# Side-chain swaps in an antibody Fv against an ArsR family regulator

The target was an ArsR family transcriptional regulator from Haloferacales.

Target sequence: MRLRRPTDFLILDVLSDGERNTGANIADLIERDRGYVNTQLPTIEDQGFVKKIGPHQNSGLYQITPLGIAAVQKQSLYSESEDEFETAIRELADQIEITRPSVTIHK

Starting Fv, with heavy and light chains each numbered sequentially: VH: QITLKESGPTLVKPTQTLTLTCTVSGFSLTDYSVHWIRQPPGKALEWLGVISFSDRKRYNAAFMSRLTITKDNSKNQVVLTMNNMDPVDTATYYCARTIGESPALGYWGQGTLVTVSS VL: DIQMTQSPSSLSASVGDRVTITCKASQDIIEELAWYQQKPGKAPKLLIYDADSRATGVPDRFSGSGYGTDFTFTISSLQPEDIATYFCQQSYNFPYTFGQGTKLEIK

A model of the two together, with the target as the first chain:
Amino acid sequence: MRLRRPTDFLILDVLSDGERNTGANIADLIERDRGYVNTQLPTIEDQGFVKKIGPHQNSGLYQITPLGIAAVQKQSLYSESEDEFETAIRELADQIEITRPSVTIHK
Amino acid sequence: QITLKESGPTLVKPTQTLTLTCTVSGFSLTDYSVHWIRQPPGKALEWLGVISFSDRKRYNAAFMSRLTITKDNSKNQVVLTMNNMDPVDTATYYCARTIGESPALGYWGQGTLVTVSS
Amino acid sequence: DIQMTQSPSSLSASVGDRVTITCKASQDIIEELAWYQQKPGKAPKLLIYDADSRATGVPDRFSGSGYGTDFTFTISSLQPEDIATYFCQQSYNFPYTFGQGTKLEIK
């Protein structure tokens, strides 16, 4: 696992409400460069912390996974032991469910 | 190759407005912020401000009342404007960009010495 | 604003010596600290970012460590070309702030 502290954890934290977002919006929210965030999002996705949201291949939208939420929760462990971090986040991720928002229309 | 280069006057009289241009190459101003930093002779570096990829601006409060940063993305230019120059503003002025994987400033212009005197 | 207190302000050492410079932040900046080398008439050159990561092309004799408020920069074996002023800088919050510098001279 390779995550840049603090910036990659800031990316994941902004996405931790479970909503979809673009690299540009994430960059603005964390006050980092869009070029960096756009370079990091595919790398973070390849490690399973976020996923691209379709149907278009190049939608630019990302959403956090249960593993990504677990990484934010355990981020202090990352600097101490990467092996313990990886084990802890995989165990915690099994207990995380991300649900879609629902819409209620009142007459 | 990422480059930044400062250009503008090297001599300014007190009370005049300084205008410096940072011309960038090798990256897009729609992807990266550009920072302005200055260094008075023999003294520490001072961060002046930043203009973000999305045109948001942050200024050091010490200079906020007289400092403006603007940019033209199509010309690859970032402009620093500082009003009411004083001899204490004599410094080398730099523009800079991050290294990408960190907010650390890895790409600097060569700097331009601006002298403020009668 | 986050103040960066750097020590010593000047240092004289022999070729081959181990050189240590410290930097203290006025508040927790986690690992968002960089070290720069500056030679007379030149722009700063980034040596270390994220407290302990060497920038591309920087020799192995340069290293950094620290987390939170206390940071250390080390040259393991001083070379003649290392004559310069060295600065720490935090990138945790705006405004970015710099240490006053350490002027390093060779005996």

All structures and binding outcomes here were predicted by computer, not measured.

## 1. Heavy D31T

Heavy Asp31, in CDR-H1, formed a salt bridge with target Arg34 and backbone hydrogen bonds with Arg34 and Gly35. Carrying D31T, the Fv was predicted to bind less well than the starting design, which remained the incumbent. The variant could not be placed reliably, but losing the charge opposite Arg34 was a plausible cause.

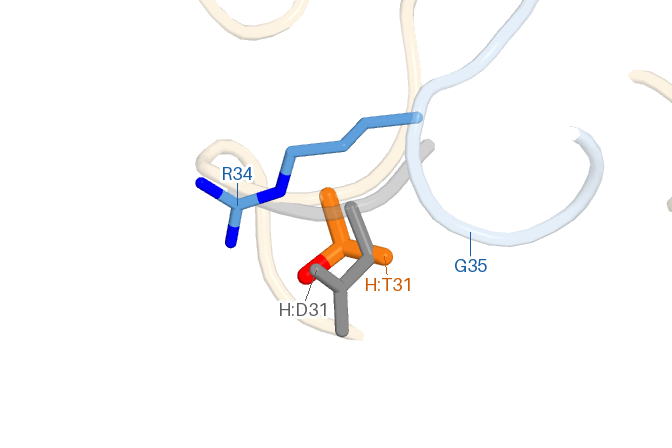
Heavy D31T beside target Arg34 and Gly35, with the old side chain gray, the new one orange and target residues blue. Throughout, dashed lines are the polar contacts of just the one model drawn; the description keeps to bonds found in a majority of the models.

## 2. Heavy E101D

Heavy Glu101, in CDR-H3, rested against target Arg4 and Tyr36. For the E101D variant, predicted binding deteriorated. Asp101 kept those contacts, adding a salt bridge to Arg4 and a backbone hydrogen bond to Tyr36. However, heavy Arg56 lost its salt bridge to target Asp28, which may have outweighed the local gains.

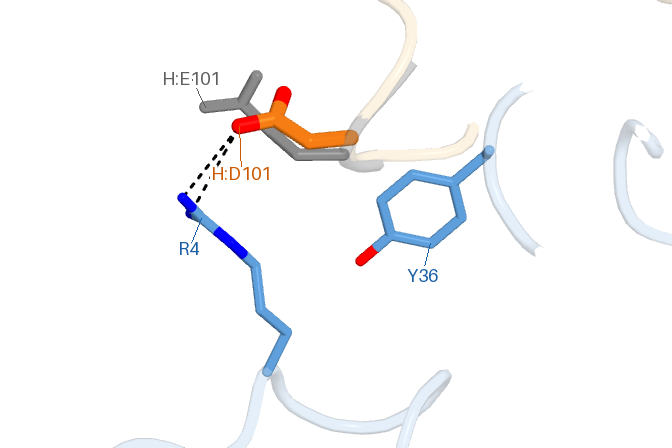
Heavy E101D with target Arg4 and Tyr36.

## 3. Heavy G100D/light S91G

Heavy Gly100, in CDR-H3, grazed target Tyr36, while light Ser91, in CDR-L3, had no consistent partner. Against the incumbent, the pair was predicted to leave the Fv a far poorer binder. No dependable pose emerged. A crowded aspartate or a loosened light-chain loop could have been responsible, but the swaps were not separated.

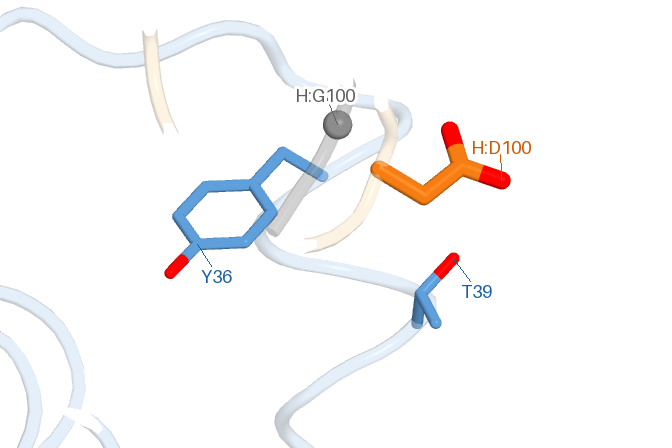
Heavy G100D with target Tyr36 and Thr39.

## 4. Light Y49I

Light Tyr49, a framework residue, only brushed target Arg4. The Y49I swap did not appreciably alter computed affinity and was not kept. Ile49 made no lasting target contact, and heavy Phe53 stopped touching target Ala24, suggesting that neither lost contact mattered much.

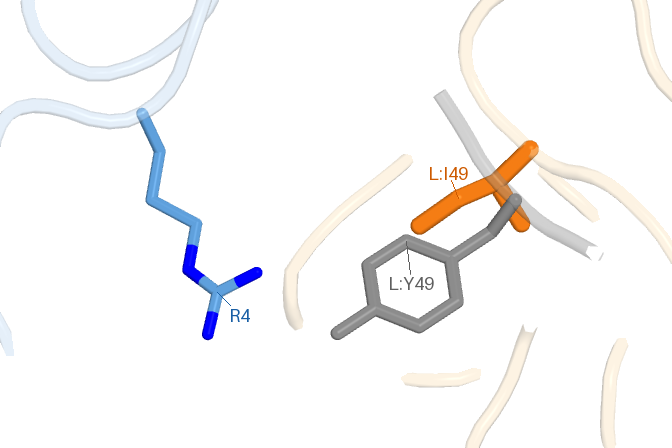
Light Y49I with target Arg4.

## 5. Heavy P103G

Heavy Pro103, in CDR-H3, lay against target Arg32. The predicted effect of P103G was a large reduction in binding. The variant's placement was uncertain. Proline restricts the backbone whereas glycine frees it, so the loop may have lost a shape suited to the target.

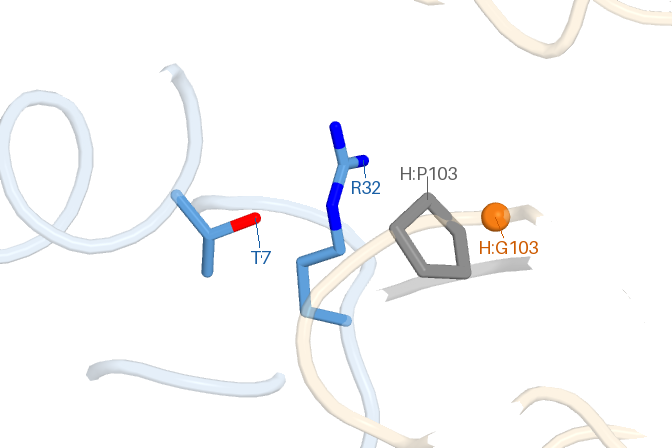
Heavy P103G with target Thr7 and Arg32.

## 6. Heavy G100A/light S53D

These swaps replaced heavy Gly100, which skimmed target Tyr36, and light Ser53, a CDR-L2 residue without a stable contact. The modelled hold on the target became much tighter, and this variant became the incumbent.

Light Asp53 formed salt bridges with target Arg2 and Arg4, and the heavy Ala100 backbone hydrogen-bonded to target Thr39. Light Ile30 and Tyr67 settled against target Arg5, and heavy Pro103 shifted from target Arg32 to Tyr36. Heavy Thr30 and Glu101 lost their respective contacts with target Arg34 and Tyr36. An acid facing the arginine-rich start of the target chain probably helped, although this variant could not apportion the credit.

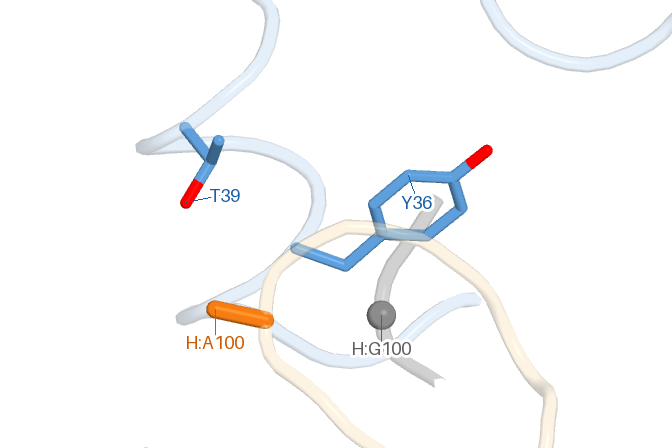
Heavy G100A with target Tyr36 and Thr39.

## 7. Light N93Q

Light Asn93, in CDR-L3, had no persistent contact with the target. Carrying N93Q, the Fv showed improved predicted binding and replaced the incumbent. The longer amide found no partner on the target either, so the contacts did not explain the gain.

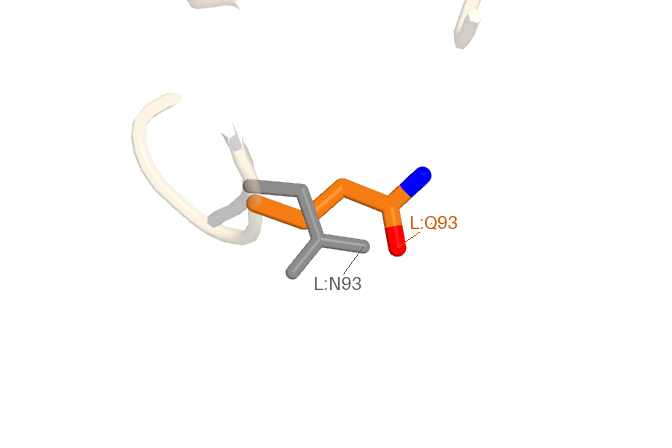
Light N93Q, with no target residue near enough to be drawn.

## 8. Light D53N

Light Asp53 was paired with target Arg2 and Arg4. For the D53N variant, computed binding deteriorated sharply, and Asp53 was retained. Asn53 engaged neither arginine, light Ile30 and Tyr67 came away from target Arg5, and heavy Pro103 returned from target Tyr36 to Arg32. Because asparagine is similar in size but neutral, the charge at this position appeared to anchor the surrounding light-chain contacts.

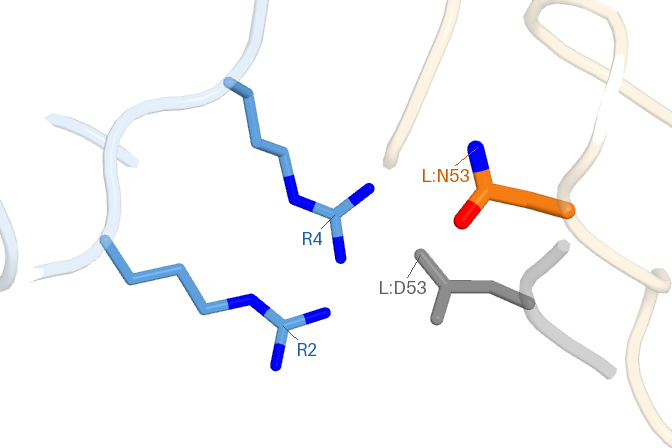
Light D53N with target Arg2 and Arg4.

## 9. Heavy R56E

Heavy Arg56, in CDR-H2, formed salt bridges with target Asp28 and Glu31 and hydrogen-bonded to the Asp28 backbone. Against the incumbent, R56E was predicted to leave the Fv a much poorer binder. No trustworthy complex was obtained, but a glutamate would probably be repelled by this acidic patch.

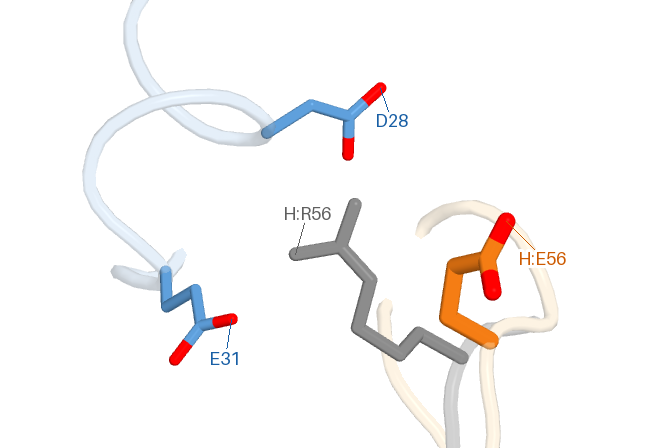
Heavy R56E with target Asp28 and Glu31.

## 10. Heavy S102N

Heavy Ser102, in CDR-H3, made only glancing contact with target Tyr36. The S102N swap greatly decreased predicted affinity. Asn102 touched Tyr36 just as faintly, but contacts shifted elsewhere. Heavy Thr30 and Pro103 regained their original partners, while light Glu31 lost its hydrogen bond to the target Arg5 backbone and light Tyr67 its bond to target Ser79. The larger side chain may have tilted the Fv at the light chain's expense.

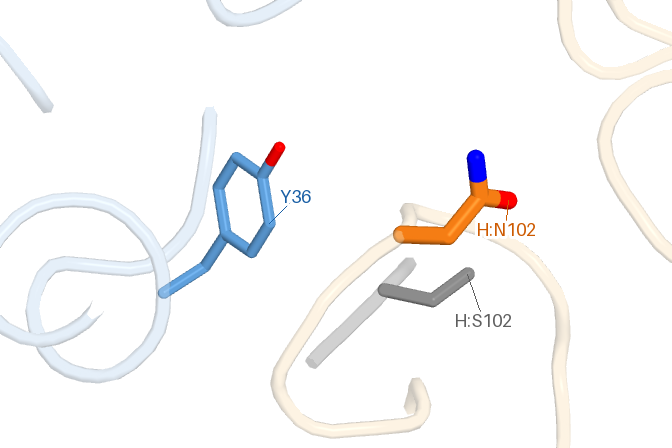
Heavy S102N with target Tyr36.

## 11. Heavy F53M/A100L

Heavy Phe53, in CDR-H2, nestled against target Ala27, Asp28, Asp33 and Arg34, while heavy Ala100 lightly touched target Gly35, Tyr36 and Thr39. Judged against the incumbent, the computed effect of the pair was a large reduction in binding. The pose was unresolved. Loss of the flat ring, crowding by leucine or both could account for the result.

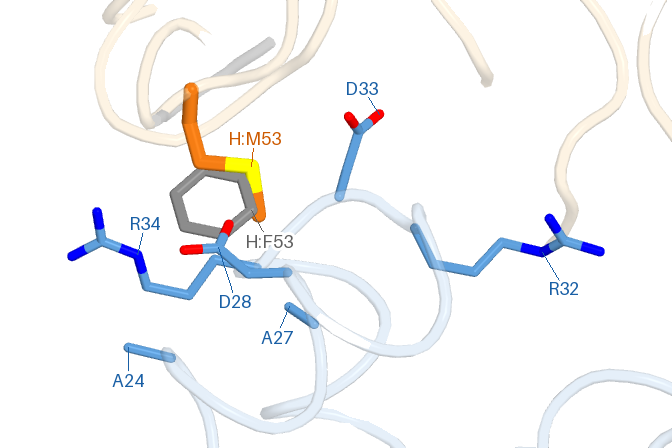
Heavy F53M with target Ala24, Ala27, Asp28, Arg32, Asp33 and Arg34.

## 12. Heavy F53E/light D52Y

This variant replaced heavy Phe53, on that same patch, and light Asp52, which formed a salt bridge from CDR-L2 to target Arg2. The predicted hold on the target became far looser. No reliable arrangement was found. Glutamate would place a negative charge near target Asp28 and Asp33, and tyrosine would remove one beside Arg2, so either swap might have been costly.

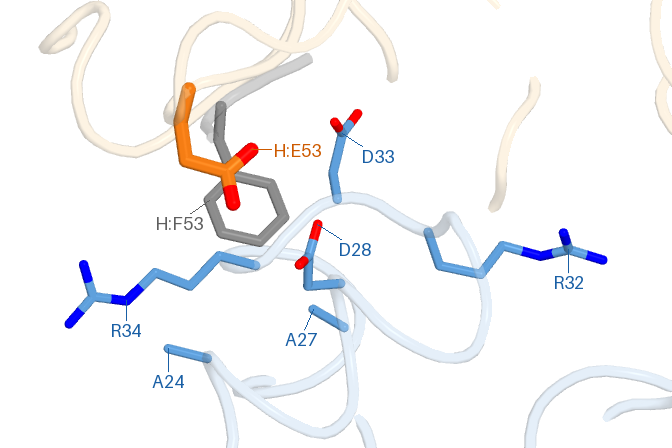
Heavy F53E, overlaid on the incumbent's pose, with target Ala24, Ala27, Asp28, Arg32, Asp33 and Arg34.

## 13. Heavy S102I

Heavy Ser102 still sat at the edge of target Tyr36. Carrying S102I, the Fv was severely impaired in modelled binding and had no well-defined pose. Since polar asparagine and hydrophobic isoleucine both fared badly, size seemed a likelier constraint here than polarity.

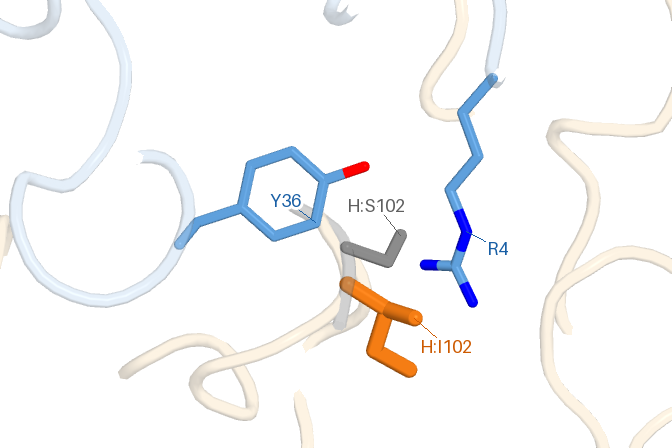
Heavy S102I with target Arg4 and Tyr36.

## 14. Light I30M

Light Ile30, in CDR-L1, leaned on target Arg5. For the I30M variant, predicted binding improved, making it the incumbent. Met30 reached target Pro6 as well as Arg5. Nearby, light Glu31 gained packing and a salt bridge with target Arg4, and light Glu32 a hydrogen bond to target Thr7. The longer, unbranched side chain probably let the loop fit more closely.

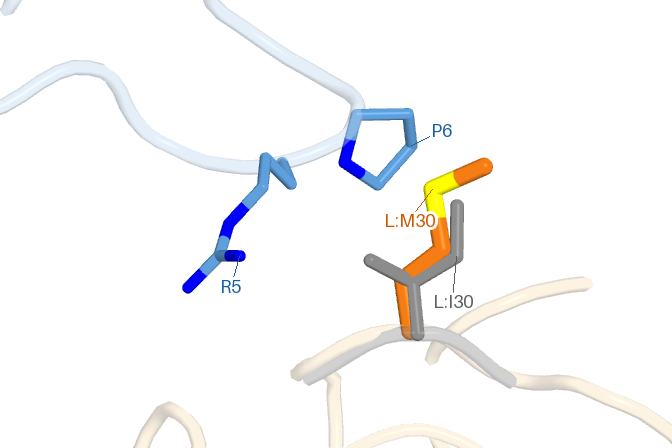
Light I30M with target Arg5 and Pro6.

## 15. Light M30I/E31D

Light Met30 covered target Arg5 and Pro6, while light Glu31 formed salt bridges with target Arg4 and Arg5 and bonded to the Arg5 backbone. Against the incumbent, M30I/E31D was predicted to leave the Fv a far poorer binder.

Ile30 touched only Pro6, and Asp31 kept only the Arg5 salt bridge. Hydrogen bonds to target Thr7 and Thr39 also disappeared. Undoing the previous swap presumably explained part of the loss, but its size suggested that aspartate's shorter reach also mattered.

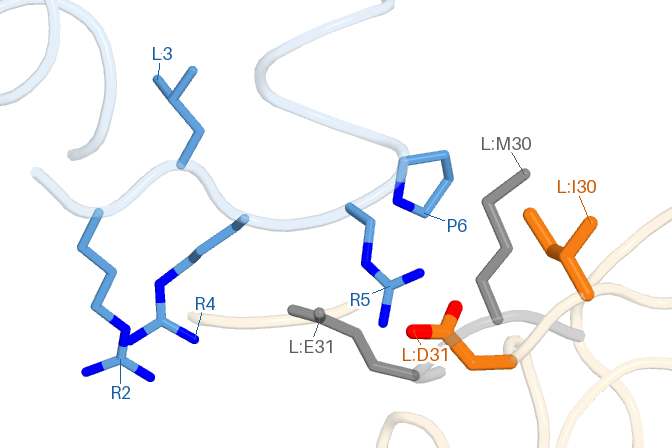
Light M30I/E31D with target Arg2, Leu3, Arg4, Arg5 and Pro6.

## 16. Heavy F53R

Heavy Phe53, lying against target Ala27, Asp28, Asp33 and Arg34, was swapped alone. F53R greatly decreased computed affinity, and the incumbent stood. The variant could not be positioned with confidence. Despite the nearby acids, this site apparently needed an aromatic face, an inference consistent with the methionine and glutamate variants.

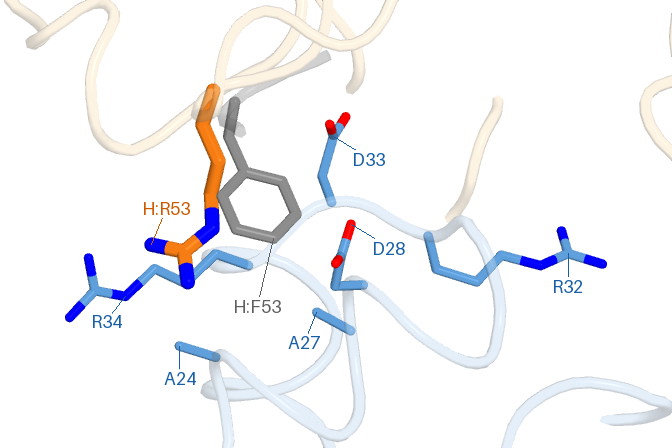
Heavy F53R, overlaid on the incumbent's pose, with target Ala24, Ala27, Asp28, Arg32, Asp33 and Arg34.

## Final design and target preferences

The best design was variant 14, which carried heavy G100A and light I30M/S53D/N93Q. It had a confidently modelled interface and was predicted to bind far better than the starting Fv.

Final sequence: VH: QITLKESGPTLVKPTQTLTLTCTVSGFSLTDYSVHWIRQPPGKALEWLGVISFSDRKRYNAAFMSRLTITKDNSKNQVVLTMNNMDPVDTATYYCARTIAESPALGYWGQGTLVTVSS VL: DIQMTQSPSSLSASVGDRVTITCKASQDIMEELAWYQQKPGKAPKLLIYDADDRATGVPDRFSGSGYGTDFTFTISSLQPEDIATYFCQQSYQFPYTFGQGTKLEIK

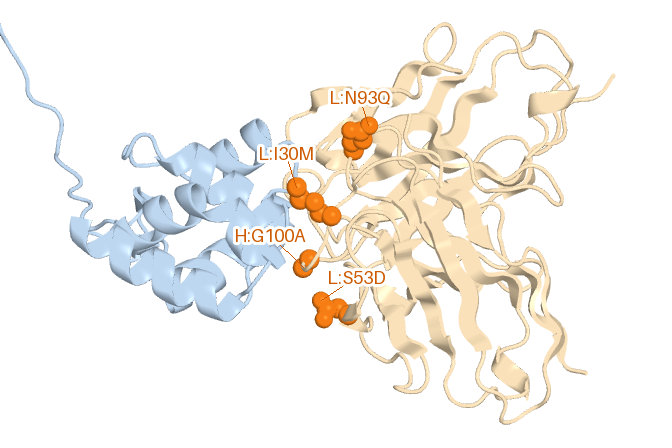
The final complex, with the target pale blue, the Fv pale orange and side chains that differ from the start as orange spheres.

The predictions favored an acidic light-chain surface facing target Arg2, Arg4 and Arg5, supplied by light Glu31, Asp50, Asp52 and Asp53. The evidence for charge was clearest at light 53, while light 31 appeared to need glutamate's length. Methionine was preferred at light 30, against target Arg5 and Pro6, and glutamine at light 93 for no evident structural reason.

On the heavy chain, they favored aromatic Phe53 against target Ala27 and its neighbors, positive Arg56 facing target Asp28 and Glu31, and acidic Asp31 beside target Arg34. CDR-H3 did best with small residues at 100 and 102, glutamate at 101 and proline at 103. The predictions argued against removing or reversing paired charges, shortening the glutamates at heavy 101 and light 31, replacing the Phe53 ring, and adding bulk at heavy 102 or flexibility at heavy 103.